# Fitting an antibody to a putative pre-16S rRNA nuclease

This site on the putative pre-16S rRNA nuclease of Blochmanniella pennsylvanica posed a mixed chemical problem: covering hydrophobic side chains while satisfying the polar groups of a strand and the charges nearby. All structures and effects described here came from computational prediction, and real binding may differ.

Target: MRDVNCVGIVMGFDFGTKHIGVAIGQKLTCTAQPLTVLQSQSGVPNWKRIRDIYNTWKPMIFVVGLPLKIDGSEQPITILAKIFAIQLKELFPVPVKMHDERFSTSEARLNYFKYYHDDLCARSNIKINAIAAGVILKSWLNKS

Starting antibody Fv: VH: EVTLKESGPALVKPTQTLTLTCTFSGFLISLPGAIGGWIRQPPGKALEWLANITSEDKKAYNPSLKNRLTISKDTSKNQVVLTMTNMDPVDTATYYCARIYLLSFDVWGQGTMVTVSS VL: DIQMTQSPSSLSASVGDRVTITCLASEDTRSPAAWYQQKPGKAPKLLIYATSTLESGVPSRFSGSGSGTDYTLTISSLQPEDFATYYCQQFPGGRTTFGGGTKVEIK

Predicted structure:
Amino acid sequence: MRDVNCVGIVMGFDFGTKHIGVAIGQKLTCTAQPLTVLQSQSGVPNWKRIRDIYNTWKPMIFVVGLPLKIDGSEQPITILAKIFAIQLKELFPVPVKMHDERFSTSEARLNYFKYYHDDLCARSNIKINAIAAGVILKSWLNKS
Amino acid sequence: EVTLKESGPALVKPTQTLTLTCTFSGFLISLPGAIGGWIRQPPGKALEWLANITSEDKKAYNPSLKNRLTISKDTSKNQVVLTMTNMDPVDTATYYCARIYLLSFDVWGQGTMVTVSS
Amino acid sequence: DIQMTQSPSSLSASVGDRVTITCLASEDTRSPAAWYQQKPGKAPKLLIYATSTLESGVPSRFSGSGSGTDYTLTISSLQPEDFATYYCQQFPGGRTTFGGGTKVEIK
């Protein structure tokens, strides 16, 4: 019996009120890569673009970053990220996992931003939010 | 700008072991989420995937060649290395390294021709 | 193992023609397809990833579509520089499968 999550694509989100970073990965390879940044209108996520991305990549799991303060307490964006995760769960037939963003190491974060940012901004409209989504997703894959 | 360059012998005798090196510039193979791979192409024939390696040392091999292939990396030199044992004239091909991004090979080396003959 | 059957294996067409190349996967991998162009003596070049997304710098006359097991590459108006061999590819579960290639010759 094979775990469905082992063979499928996973998708990560770095929620923000203006920008939502998106990344994709595979559980079998334990890899995550930045995909795109979605623009929100007046705080409303671009659900049409999210559905288009879902239909393209057919992810088996959504992972949403949980943006806690360093001490583990919540902040206003934490509540909005949870609402975003609930909306994903309501709109799509895939599990949604929240992941504490504090599990990433400072060195891994710095290297991820430095090299993906320089390369992928030159090739496409990848911005820091998509890179952040990649870090979140990679951290989740490492702990799963 | 990301570039890849293959290096290794141009001529190999039957039964010998081939070692090819791919050097990455402008990108770290140690970067979390990085994936490097090797593909070959016999003259006039189709592309054939050989192996992939991730920054976390997870490896995948073409099942038909699995017993003959070893993929590794040297992060201090920013290199991916392919070893293929028991070379045969049918293994004569151009060998490419490439980076995998978003489930596709987005950057390729120029390729290196390897001839296997006695 | 997943097999990708690409058809036709070769074709001849004139400048301005619409060209369609197909790939059939032996099973639904739940993985999107990619397409590559290869000119003689050169490394392959990525044209399309995620089934239908053009790589940066690729002309809009190229398009990709498909789902499940069936994928297509279309060149809406063939140009002289499109003489090449085209390959489809999928990356299911960390392993790669290429199609057999389609050689496009300009009449």

H: and L: mark the binder's heavy and light chains, numbered sequentially; unprefixed residues are the target's. Each design was built on the incumbent, the best so far, and compared with it. Only improvements were carried forward.

## CDR-H3 and its surroundings

The first design changed H:Tyr101 to Phe, H:Asp106 to Leu, and the peripheral L:Ser56 to Gln and L:Gly93 to Ile. The tyrosine had hydrogen-bonded to the Pro34 backbone, and the aspartate had paired with Arg123. Predicted affinity held steady. Both bonds disappeared, perhaps offset by new light-chain contacts with Ala122 and Arg2.

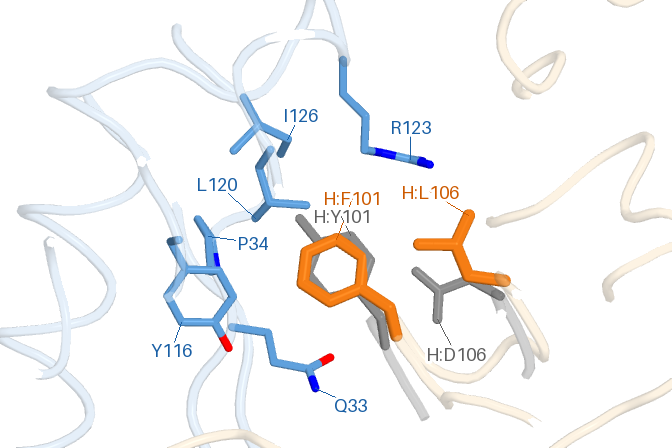
H:Tyr101 to Phe and H:Asp106 to Leu near Pro34 and Arg123, with old side chains gray, new ones orange and target residues blue. Each close-up shows one of several predicted models, with close polar atoms joined by dashes; the text counts only contacts that most of the models share.

H:Pro32 to Ser and L:Glu55 to Gln replaced a ring lying against Tyr112 and Lys138 and another salt-bridge partner of Arg123. There was no appreciable predicted change. Serine kept Tyr112 and bonded through its backbone to Tyr116, possibly compensating for the lost bridge.

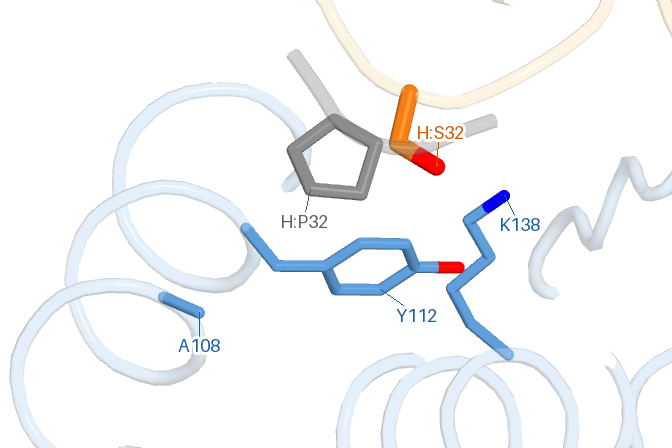
H:Pro32 to Ser beside Tyr112 and Lys138.

H:Pro32 to Ser returned with H:Leu102 to Asn; the leucine had rested on Ile24 and Leu35, its backbone bonded to Gln33. Predicted affinity fell sharply, and no reliable pose emerged. Since the serine had been tolerated, the likely cause was a polar amide facing a hydrophobic patch.

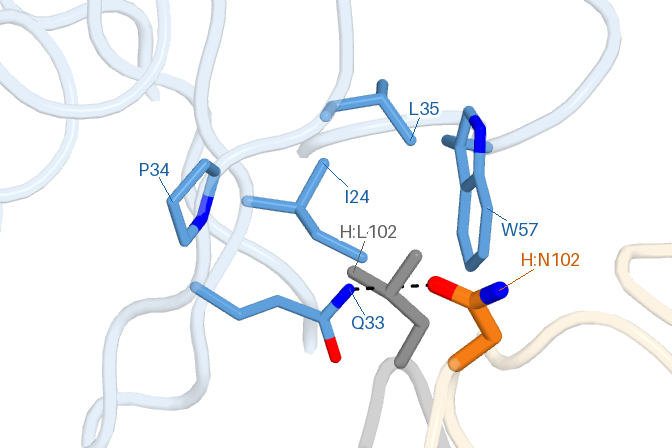
H:Leu102 to Asn near Ile24 and Leu35.

Another design combined H:Pro32 to Ser and L:Glu55 to Gln with H:Leu31 to Thr and H:Ala60 to Ser. The leucine had touched Asn111, Tyr115 and Tyr116; the alanine had no steady partner. Expected binding was similar. Threonine retained both tyrosines, which apparently sufficed.

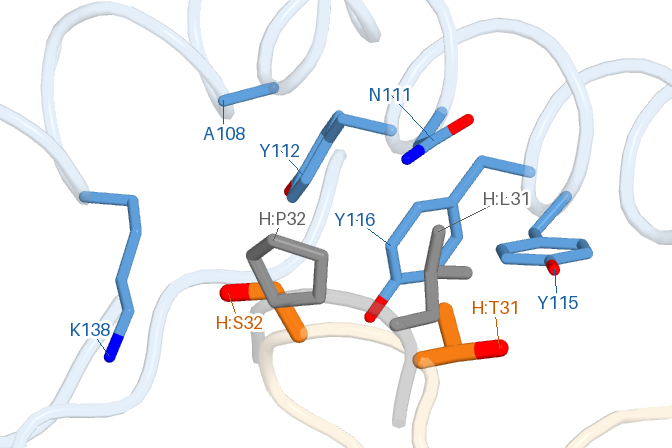
H:Pro32 to Ser and H:Leu31 to Thr near Tyr112, Tyr115 and Tyr116.

H:Leu102 to Tyr, at the Ile24 patch, accompanied L:Pro32 to Lys, where proline had met Trp57. The predicted loss was large, leaving the pose uncertain. An oversized ring or a charge beside tryptophan could have been responsible.

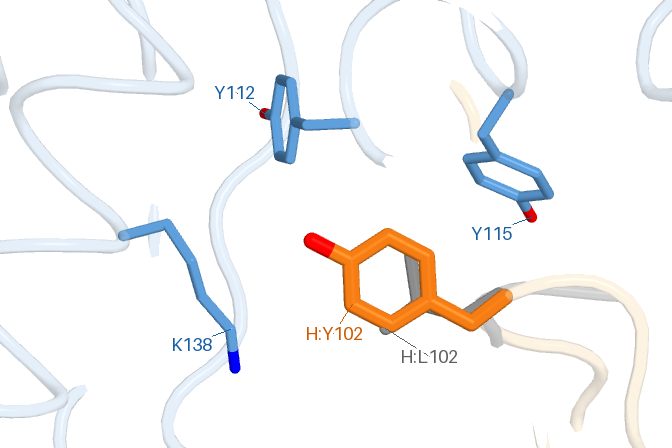
H:Leu102 to Tyr with Tyr112, Tyr115 and Lys138, the old binder overlaid on the new pose.

Next came H:Ile100 to Leu, H:Leu102 to Arg, H:Leu103 to Gly and L:Gly94 to Ala. The first two positions had made backbone bonds to Gln33, and H:Leu103 had covered Ile9, Gln26 and Trp57. This was expected to be a much weaker binder. It found no convincing placement, plausibly because both neighboring leucines were gone.

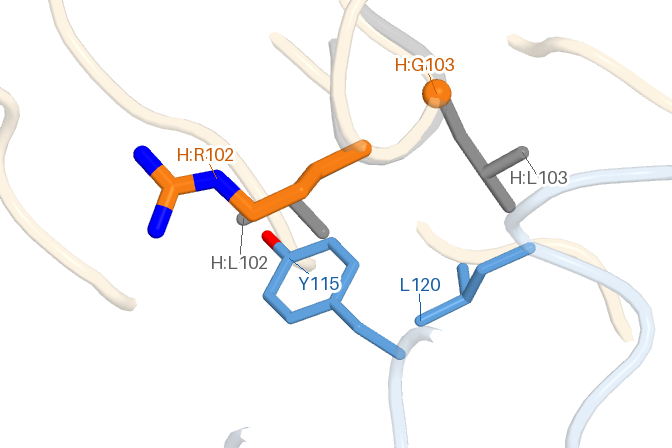
H:Leu102 to Arg and H:Leu103 to Gly with Tyr115 and Leu120, the old binder overlaid on the new pose.

## Around Arg123 and Gln26

L:Glu55 to Gln was paired with L:Phe91 to Tyr, whose original ring and backbone both engaged Gln26. Predicted affinity decreased. The glutamine had been tolerated before, casting suspicion on tyrosine, but the Gln26 contacts survived and offered no explanation.

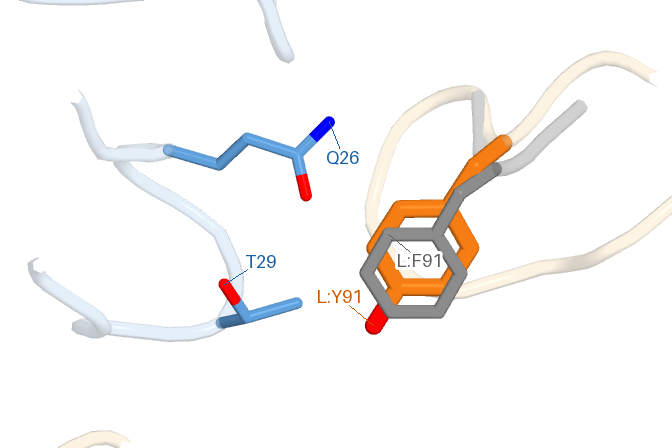
L:Phe91 to Tyr beside Gln26 and Thr29.

H:Tyr101 to Asn and L:Glu55 to Tyr altered two partners of Arg123, the first also lying against Gln33 and Leu120. The pair was predicted to diminish binding greatly, with no dependable pose. Phenylalanine had been accepted at H:101, so losing the ring may have mattered, though the light-chain mutation could have contributed.

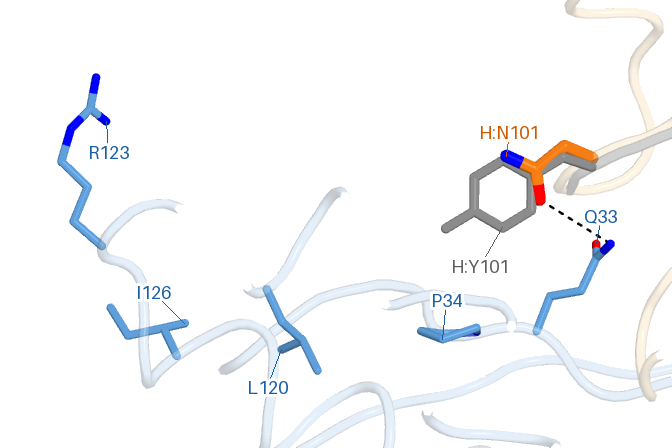
H:Tyr101 to Asn among Gln33, Leu120 and Arg123.

H:Asp106 to Trp replaced a charge facing Arg123, while L:Gly94 to Met enlarged a residue that grazed Gln26 and Thr29. Modelled affinity stayed level. The pose shifted and methionine reached Leu28; added packing may have balanced lost salt bridges.

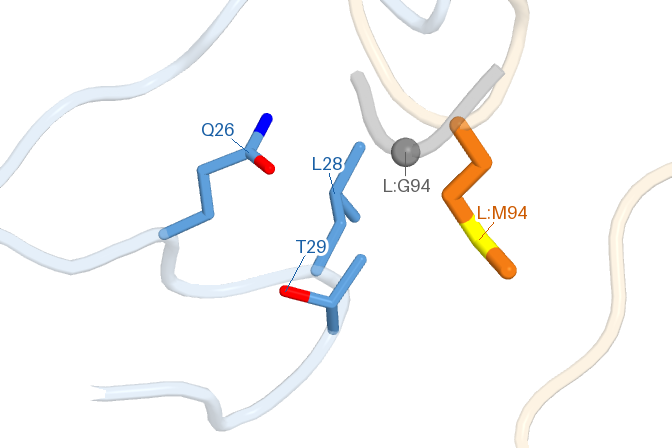
L:Gly94 to Met near Gln26, Leu28 and Thr29.

## The CDR1 loops and their neighbors

H:Gly33, whose backbone bonded to Gln33, went to Trp, together with H:Asp106 to Ile. Neither gain nor loss was predicted. In a shifted pose, tryptophan spread across Pro34, Tyr112, Ile126 and their neighbors, but contacts elsewhere were lost, perhaps cancelling any benefit.

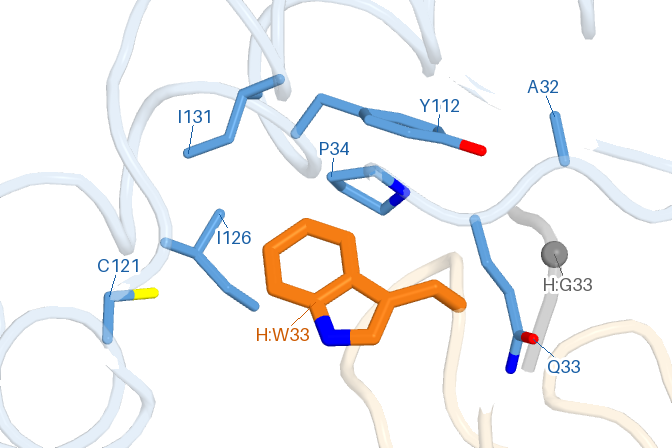
H:Gly33 to Trp among Pro34, Tyr112 and Ile126.

H:Pro32 to Phe and H:Gly33 to Leu added bulk where the loop had met Tyr112, Lys138 and Gln33. A predicted loss followed. Phenylalanine reached Gly134 and Val135, and leucine reached Pro34, yet H:Leu103 left Ile9. The bulk may have disturbed the binder's seating.

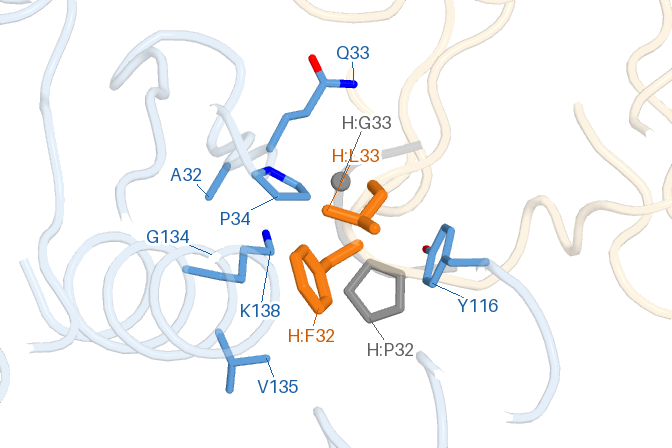
H:Pro32 to Phe and H:Gly33 to Leu near Pro34, Val135 and Lys138.

L:Arg30 to Phe and L:Gly94 to Asn changed residues with only glancing contacts, around Lys58 and Gln26 respectively. The design was expected to bind more weakly. Phenylalanine met Arg2, Val7 and Lys58 while heavy-chain contacts rearranged, leaving no clear cause.

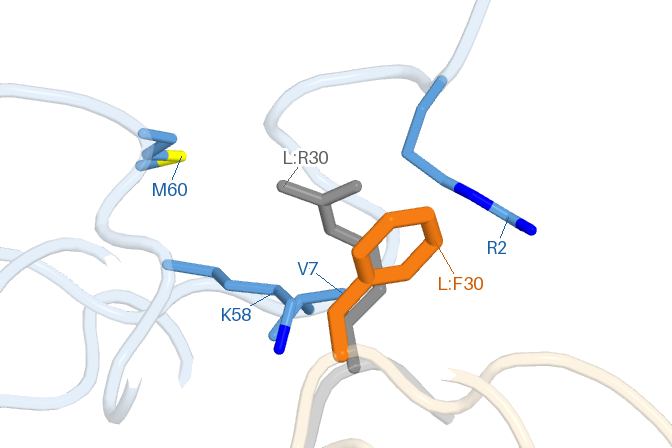
L:Arg30 to Phe near Arg2, Val7 and Lys58.

H:Phe27 to Tyr and H:Ile100 to Leu were conservative mutations of a ring brushing Tyr116 and a residue bonded to Gln33. Predicted binding hardly moved. The ring stayed marginal and the bond persisted, as was reasonable for a backbone interaction.

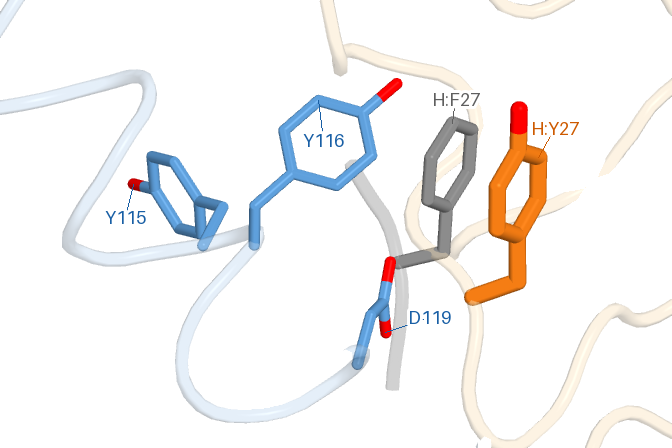
H:Phe27 to Tyr near Tyr116 and Asp119.

H:Pro32 to Phe was then joined by H:Tyr101 to Glu, replacing the ring against Gln33, Leu120 and Arg123. Predicted affinity dropped. The pose shifted, with phenylalanine near Val135 and glutamate scarcely reaching Gln33. This again suggested a need for the H:101 ring, although H:Phe32 had also featured in an earlier loss.

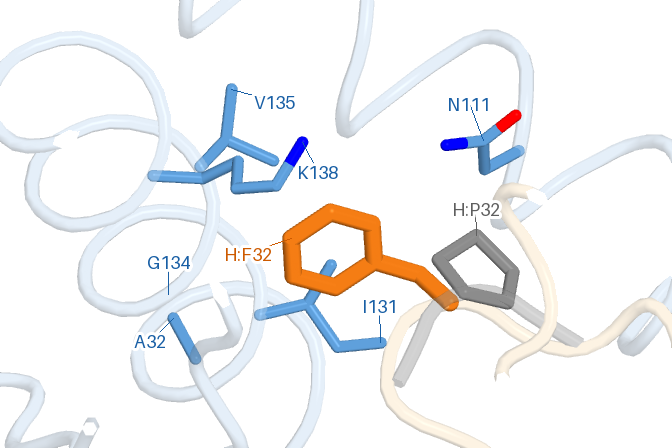
H:Pro32 to Phe with Asn111, Ile131 and Val135, the old binder overlaid on the new pose.

H:Leu28 to Arg changed a partner of Tyr115, and H:Leu102 to Val shortened the side chain on Ile24 and Leu35. The result was a steep predicted loss without a trustworthy pose. Hydrophobicity alone may not have replaced leucine's shape, though the arginine's effect could not be separated.

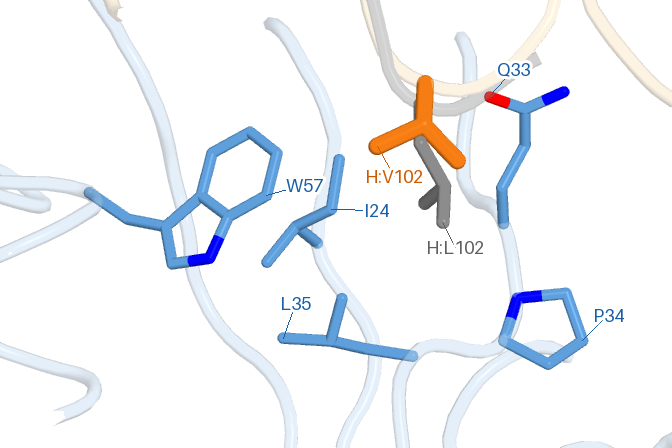
H:Leu102 to Val near Ile24 and Leu35.

## CDR-H1 and CDR-H2 around Thr31

H:Gly33 to Asn came with H:Glu56 to Asp. Glycine had offered only its backbone to Gln33, and glutamate had paired with Lys138. The mutations were predicted to boost binding, and this design displaced the starting antibody as incumbent. Asparagine settled against Thr31 and Lys138 and hydrogen-bonded to Tyr112 and the Ala32 backbone, while aspartate kept the salt bridge. A compact amide probably suited these polar surroundings, but neither mutation was tested alone.

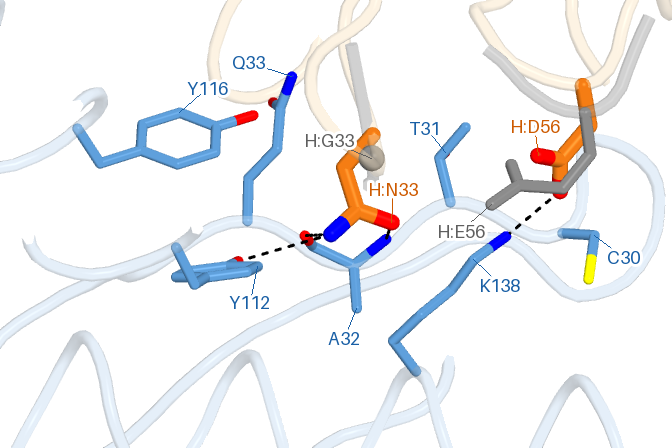
H:Gly33 to Asn and H:Glu56 to Asp near Ala32, Tyr112 and Lys138.

On that background came H:Pro32 to Gly and L:Ser31 to Asn. The proline now touched Tyr112 and bonded through its backbone to Tyr116; the serine lacked a steady partner. Predicted affinity increased slightly, and both mutations were kept. L:Asn31 bonded to the Val7 backbone, while H:Asn33 lost its bonds to Gln33 and Tyr112. The new bond, or a more flexible loop, may have outweighed those losses.

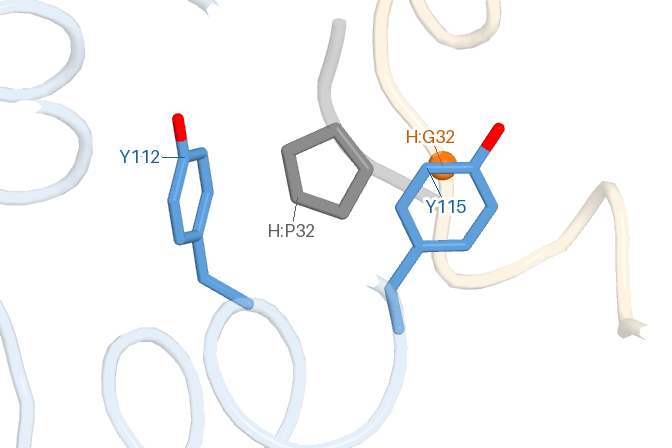
H:Pro32 to Gly beside Tyr112 and Tyr115.

The next design changed H:Ala34 to Val, H:Ala60 to Phe, H:Phe105 to Leu and L:Phe91 to Gln. H:Ala34 had touched Thr31 and the L:Phe91 backbone had bonded to Gln26; the others had no lasting contacts. Expected to be a stronger binder, it became the incumbent. Valine met Tyr115, H:Phe60 covered Leu28 and Thr29, and the Gln26 bond remained. Added nonpolar packing was a plausible reason, though no single mutation could be credited.

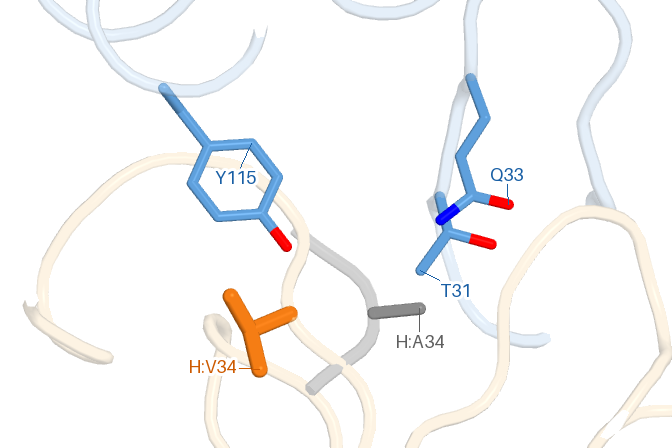
H:Ala34 to Val near Thr31 and Tyr115.

## The assembled interface

That design was the best overall, with a large predicted gain over the start. It carried H:Gly32, H:Asn33, H:Val34, H:Asp56, H:Phe60, H:Leu105, L:Asn31 and L:Gln91.

Final antibody Fv: VH: EVTLKESGPALVKPTQTLTLTCTFSGFLISLGNVIGGWIRQPPGKALEWLANITSDDKKFYNPSLKNRLTISKDTSKNQVVLTMTNMDPVDTATYYCARIYLLSLDVWGQGTMVTVSS VL: DIQMTQSPSSLSASVGDRVTITCLASEDTRNPAAWYQQKPGKAPKLLIYATSTLESGVPSRFSGSGSGTDYTLTISSLQPEDFATYYCQQQPGGRTTFGGGTKVEIK

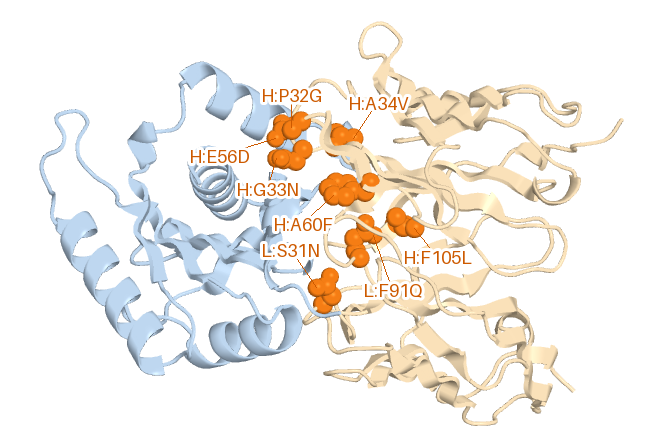
The final complex, with the target pale blue, the binder pale orange and mutated side chains as orange spheres.

The predictions favored a hydrophobic CDR-H3 bonded to the strand at Gln33: an aromatic ring at H:101, leucine at H:102 against Ile24 and Leu35, and leucine at H:103 against Ile9 and Trp57. Around it they favored, in combination, glycine at H:32, small amides at H:33 and L:31 reaching target backbone, a short acid at H:56 for Lys138, and nonpolar side chains at H:34 and H:60. Either salt bridge to Arg123 appeared dispensable.

Above all, they argued against replacing H:Leu102, since every design that did so suffered a large predicted loss. Small polar or acidic residues at H:101 and phenylalanine at H:32 also accompanied losses, and extra contact from a bulky side chain did not reliably raise predicted affinity.